User: What surface does this minibinder cover on the heterokaryon incompatibility domain-containing protein from Pisolithus?

Target sequence: MKLLNVEAVLDQDKGITHARPEIITELDDQTTRYAILSHRWGAEVSYEEMIGLMKMEEHEREEIRQRQGYRKIIKSCEQAMKDGYKWLWNDTCCIDKRSSSELSEAINSIFRWYRNAQVCYTYLHDLDRPTLPPR

Starting binder: QLLKAFKFSPAREFKKDEGSEEEFEKMGDFIAEMPSKHSGEDLEELYEIVADIFKKAIEEGLTVKEILAELAEALQ

The predicted pose of the binder on its target:
Amino acid sequence: MKLLNVEAVLDQDKGITHARPEIITELDDQTTRYAILSHRWGAEVSYEEMIGLMKMEEHEREEIRQRQGYRKIIKSCEQAMKDGYKWLWNDTCCIDKRSSSELSEAINSIFRWYRNAQVCYTYLHDLDRPTLPPR
Amino acid sequence: QLLKAFKFSPAREFKKDEGSEEEFEKMGDFIAEMPSKHSGEDLEELYEIVADIFKKAIEEGLTVKEILAELAEALQ
């Protein structure tokens, strides 16, 4: 599976570009500790957009950085770093959806990828517990 | 909106007793066959349907049986 390097993504977002050429790495879900981001679809960032971000013109990069999906990736990476995870999976930018073989693999494997994750981050209004009984 | 963190637990959403293990494998097999058995549909659209069901399963705490029912309904 493709996984975001949490530290590399955050460094890239801060404009630190040396020493981390790749923000996405192919790793084995059975031997790698990783977090999963589960979130509702909105203005998302594709695989191609994420890996090409540093090669884009500034105005193109800034348009992507303003997307809700990009901001959620950054917030999830920040949380993952605090929790001690090096790797994050996101179902939009960690799958090259132009590739039929990757789409097929993702469909075949998504259940296992959620199961093998160490933690699932979610970013939803509905997970604000509007009223939990006092204990 | 705050980012929430929790460990995805198969015992909570996907039971791990002997019956649940069999249902777990059946769901894996069902999902694995979708790309090859689905004619005339975009694989990207198929993935989005499947991914949305797993997002719902996490949010609502669906069982393996409920996930299978959602998949069967969405992919008719």

Advisor: Its helices cover a largely hydrophobic helical face, including target I107, I110, F111 and Y114, and reach the loops around target R40 and D91. Its strand lies beside the target strand carrying Y123. Every structure and binding outcome here is computed, not measured.

User: Is the binder worse after L3->E, F24->W and Y47->F?

Advisor: No, it is predicted to bind better, and all three edits carry forward. Binder position 3 moves from target Y123 to K75, while W24 keeps the contacts with target F111 and R115. F47 gives up a hydrogen bond to the target's D91 backbone but stays against I95, L103, I107 and I110. That greasy pocket plausibly suits a ring without a hydroxyl, though no edit can be credited separately.

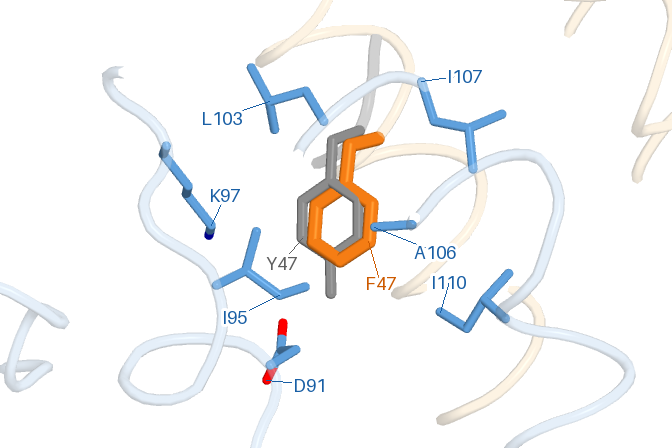
Binder Y47->F among target D91, I95, L103, I107 and I110, with the old side chain gray, the new one orange and target residues blue. Only one of the repeated predictions is pictured each time, with dashes for its possible hydrogen bonds; some don't hold up in repeat predictions, and the text doesn't count them.

User: How would binding shift with F8->I and L46->W?

Advisor: It is predicted to weaken, so both are dropped. Binder I8 still meets target Q79 and Y121, adding K75 and S76, but W46 only grazes target I107, where leucine rests firmly. Binder P35 also loses its contacts, and S9 its backbone bond to target C120. The bulky tryptophan may fit poorly.

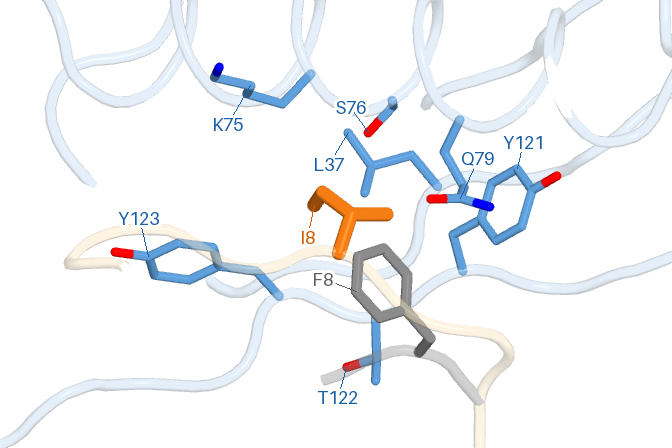
Binder F8->I near target K75, S76, Q79 and Y121, with the old binder overlaid on the new pose.

User: Tell me plainly whether A5->V, F47->M and K55->L help or harm.

Advisor: They harm predicted binding and are dropped. The pose shifts, and binder V5 trades a backbone bond with target L124 for packing on Q79, Y121 and Y123. M47 fills less of the pocket, losing target D91, K97 and A106. L55 cannot make lysine's salt bridge to target D91 and loses the hydrogen bond to H39. Any of these could contribute.

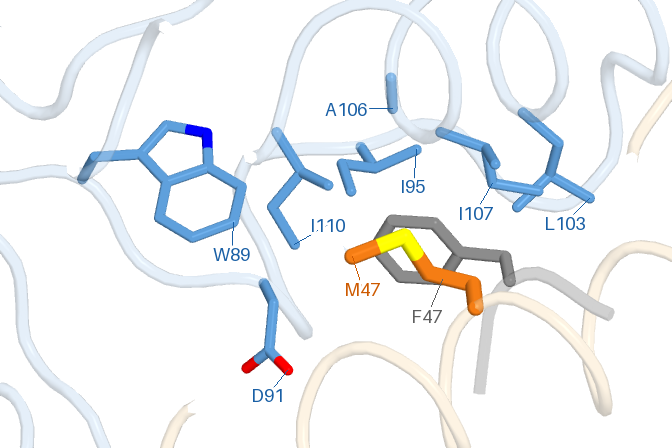
Binder F47->M among target I95, L103, I107 and I110.

User: What's the verdict on K15->S and K55->Y?

Advisor: Neutral in the predictions, so neither is kept. Binder position 15 only brushes target R115 either way. Y55 gives up the bonds to target D91 and H39, but reaches S38 and T122 and hydrogen-bonds to the Y123 backbone, perhaps compensating.

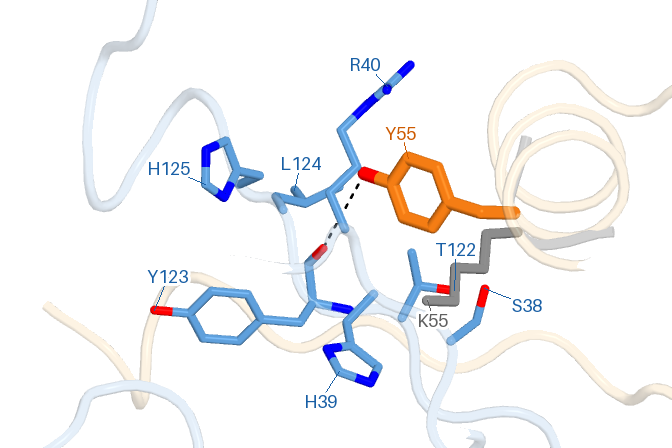
Binder K55->Y beside target S38, H39, R40, T122 and Y123.

User: Would R12->M, E21->Q and F54->Y hurt how it sticks?

Advisor: Yes, they are predicted to hurt, and are discarded. Binder M12 loses a faint contact with target Q118, uncharged Q21 loses the salt bridge to target R115, and Y54 keeps target I110 and F111 but leaves Y114. The missing charge pair and a hydroxyl in a hydrophobic patch are both plausible causes.

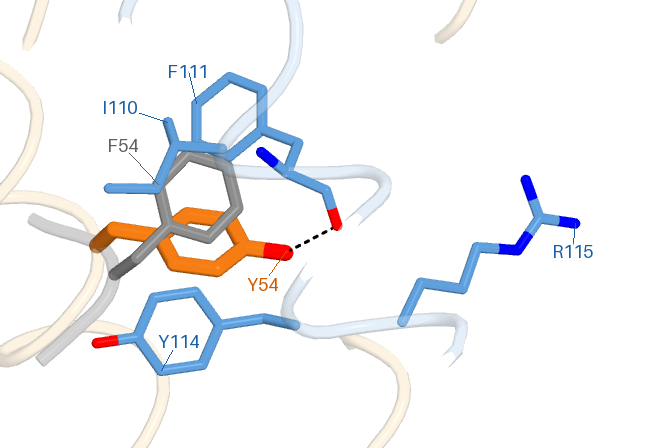
Binder F54->Y near target I110, F111, Y114 and R115.

User: Is P35->N worse than the best design so far?

Advisor: No, predicted binding improves, and it carries forward. Binder P35 simply rests against target S104 and I107. Asparagine keeps the I107 contact and hydrogen-bonds to target S104 and N108, so its amide seems to suit this polar rim. Removing proline may also favor the binder's helix.

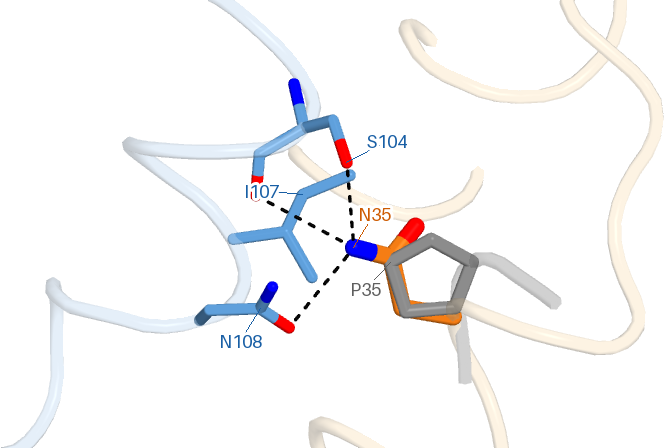
Binder P35->N beside target S104, I107 and N108.

User: How would binding respond to E44->K, A51->L and E70->D?

Advisor: It is not expected to shift, so none is kept. Binder L51 reaches much further than alanine, against target W41, D91, I110 and Y114, and K44 settles on target L103. Position 70 stays clear of the target. Binder F47 loses target D91 and A106, so gains and losses may cancel.

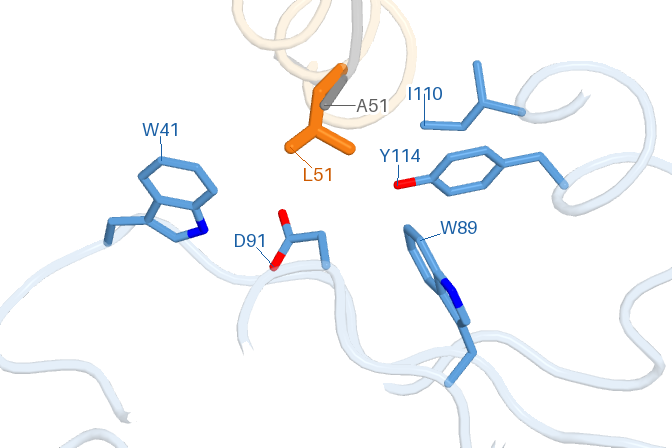
Binder A51->L among target W41, D91, I110 and Y114.

User: Do L2->K and P10->L help or harm?

Advisor: Neither, in the predictions, and they are left behind. Binder position 2 has no stable contact either way. L10 leans on target Y121, where proline only skims V119 and C120, without evident benefit.

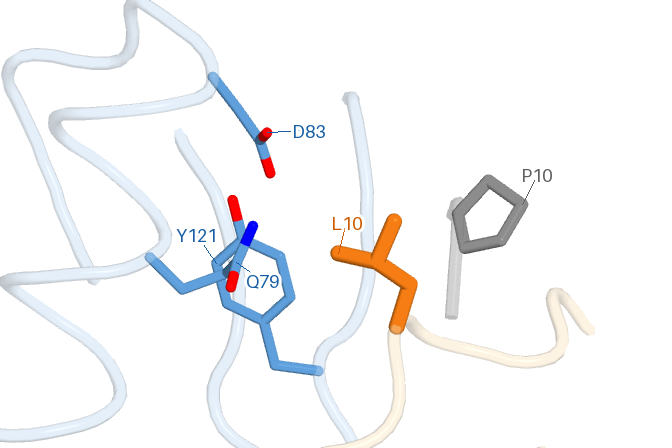
Binder P10->L near target Q79, D83 and Y121, with the old binder overlaid on the new pose.

User: What's the verdict on F6->E and I58->V?

Advisor: Favorable: predicted binding improves, and both carry forward. Binder E6 keeps target Y123, exchanges K75 for W41 and forms a salt bridge with K72. The smaller V58 retains target Y114 and C120 and adds T122. Either edit could be responsible.

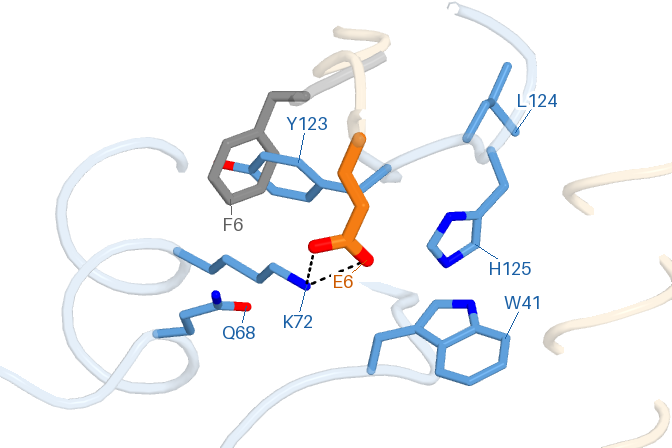
Binder F6->E near target W41, K72 and Y123, with the old binder overlaid on the new pose.

User: Would E44->K alone hurt?

Advisor: Yes, it is predicted to hurt greatly, and is dropped. Binder E44 only grazes target K97 and L103, and lysine only L103, yet the pose shifts and binder E6 loses its contacts. Repulsion from target K97 is possible, but the same edit appears in an earlier neutral design, so the local contacts don't explain the size of the loss.

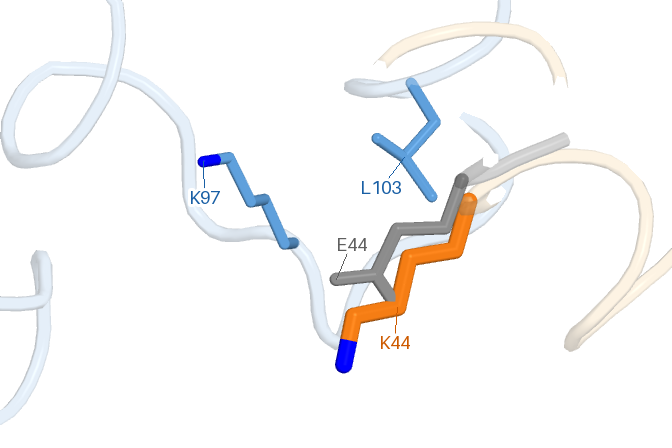
Binder E44->K near target K97 and L103.

User: Is the binder worse with P10->L, A11->P and K15->R?

Advisor: Yes, its predicted binding is worse, so these are discarded. The pose shifts, binder position 10 leaves target Q79 and Y121, and position 11 loses its light touch on target V119, C120 and Y121. Position 15 makes no lasting contact either way. Since P10->L is tolerated in an earlier design, the new proline may be distorting the loop.

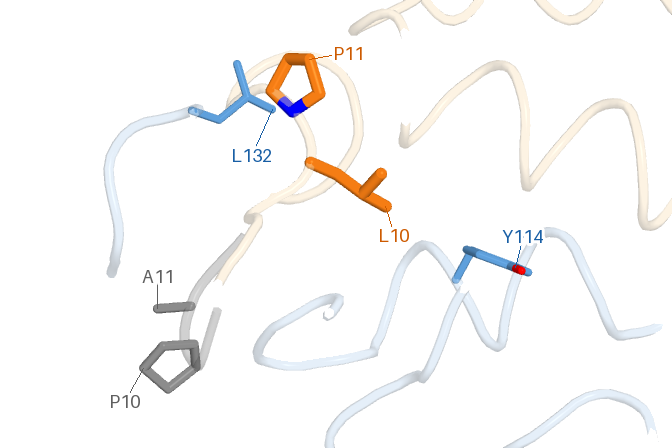
Binder P10->L and A11->P with target Y114 and L132, the old binder overlaid on the new pose.

User: How would binding shift with Q1->Y, F8->M and W24->L?

Advisor: It is predicted to weaken sharply, and none is kept. Binder position 1 stays off the target, and M8 meets the same residues as phenylalanine. L24 keeps target F111 but loses R115, while binder K7 loses its backbone bond to target L124. Giving up aromatic rings at 8 and 24 may loosen the fit, though their effects cannot be separated.

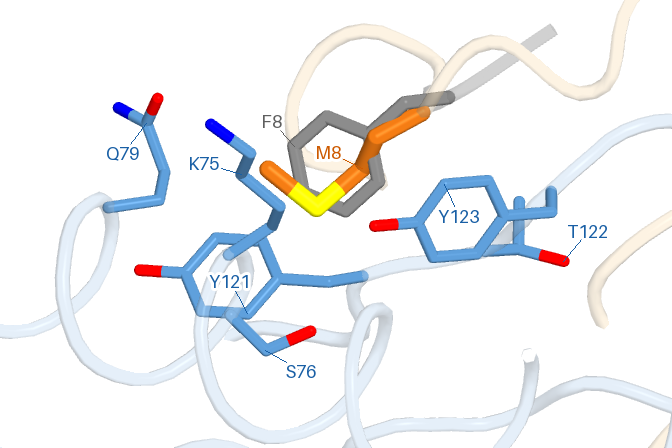
Binder F8->M among target K75, S76, Q79, Y121 and Y123.

User: Plainly, does H38->Y help or harm?

Advisor: Neither, by prediction, so histidine stays. This binder loop position makes no steady contact with either side chain.

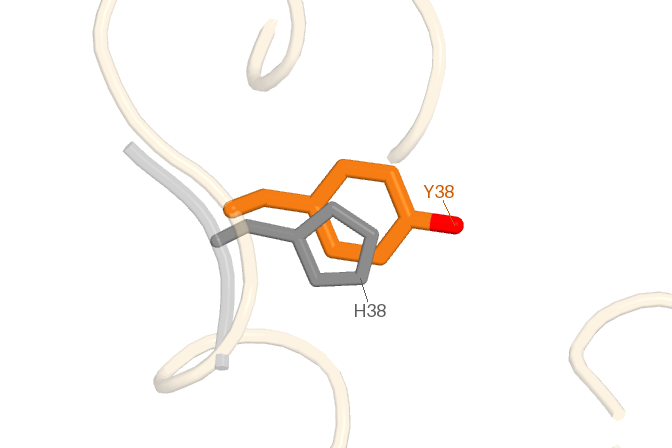
Binder H38->Y, with no target residue close enough to draw.

User: And the verdict on K15->R alone?

Advisor: Neutral: predicted binding holds, and lysine stays. Neither side chain engages the target, although binder D52 loses its salt bridge to target R40. This makes K15->R an unlikely cause of the earlier loop design's decline.

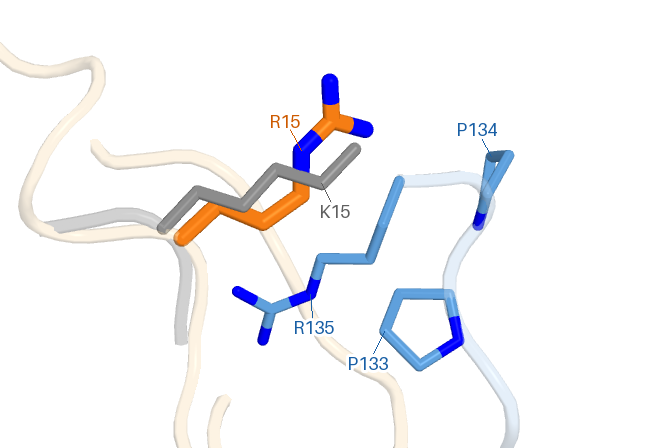
Binder K15->R near target P133, P134 and R135.

User: Would E6->R hurt?

Advisor: No real effect is predicted, and glutamate stays. Binder R6 loses target W41 and the K72 salt bridge, and only brushes Y123. Tolerating this charge reversal suggests the bridge is dispensable and may not explain the gain from F6->E with I58->V.

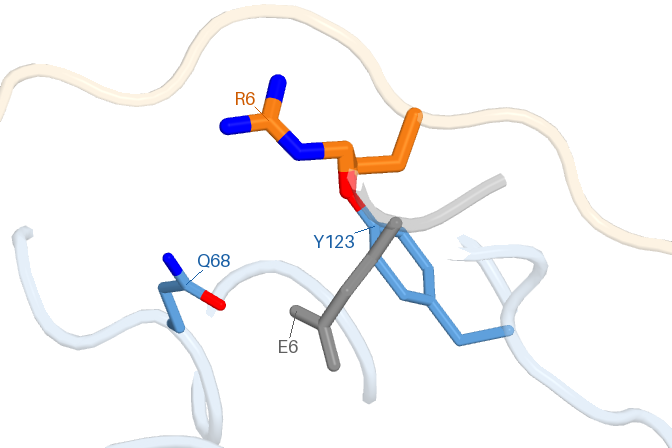
Binder E6->R near target Q68 and Y123, with the old binder overlaid on the new pose.

User: Is the binder worse after A11->I, E21->T and F54->Y?

Advisor: Yes, far worse in the predictions, so all are dropped. Binder I11 gains a backbone bond to target C120, and Y54 hydrogen-bonds to the target's L37 backbone while keeping its packing. But T21 loses the salt bridge to target R115, the pose shifts, and binder K7 unpairs from target L124. Both designs combining F54->Y with loss of E21 fare worse, leaving the cause unresolved.

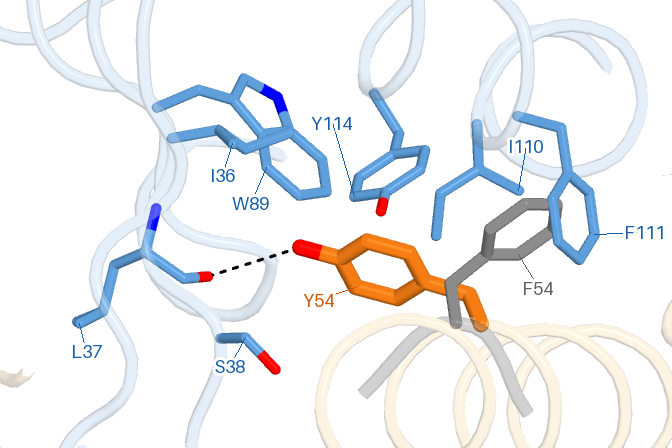
Binder F54->Y among target L37, I110, F111 and Y114.

User: Which design comes out best overall?

Advisor: The one carrying L3->E, F6->E, F24->W, P35->N, Y47->F and I58->V. It is predicted to bind far better than the start, with a confidently modelled interface.

Final binder: QLEKAEKFSPAREFKKDEGSEEEWEKMGDFIAEMNSKHSGEDLEELFEIVADIFKKAVEEGLTVKEILAELAEALQ

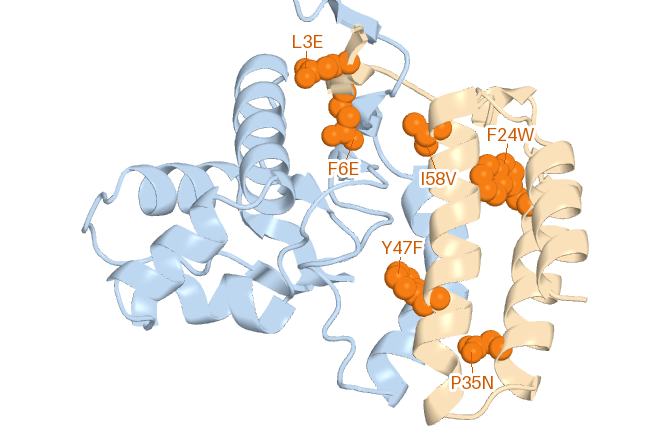
The final complex, with the target pale blue, the binder pale orange and side chains differing from the start as orange spheres.

User: What does this target want from a binder?

Advisor: The predictions favor hydrophobic cover for its helix: binder F47 in the pocket around target I95, L103 and I110, F54 and V58 against target Y114, W24 on target F111 and R115, and I31, L43 and L46 along target I107. At the polar rim they favor asparagine at binder 35, bonding to target S104 and N108, the only gain traced to a single edit.

The best model also pairs binder K7, S9 and R12 with the backbone of target L124, T122 and C120, with binder F8 against target Y121 and Y123. Binder E21 pairs with target R115, D52 and E59 with target R40, and K55 with target D91, though tyrosine at 55 is tolerated in one combination.

The predictions argue against lysine at binder 44 in this design. Less certainly, because the edits come in groups, they disfavor losing the rings at 8, 24 or 47, tryptophan at 46, proline at 11, and tyrosine at 54 together with an uncharged residue at 21.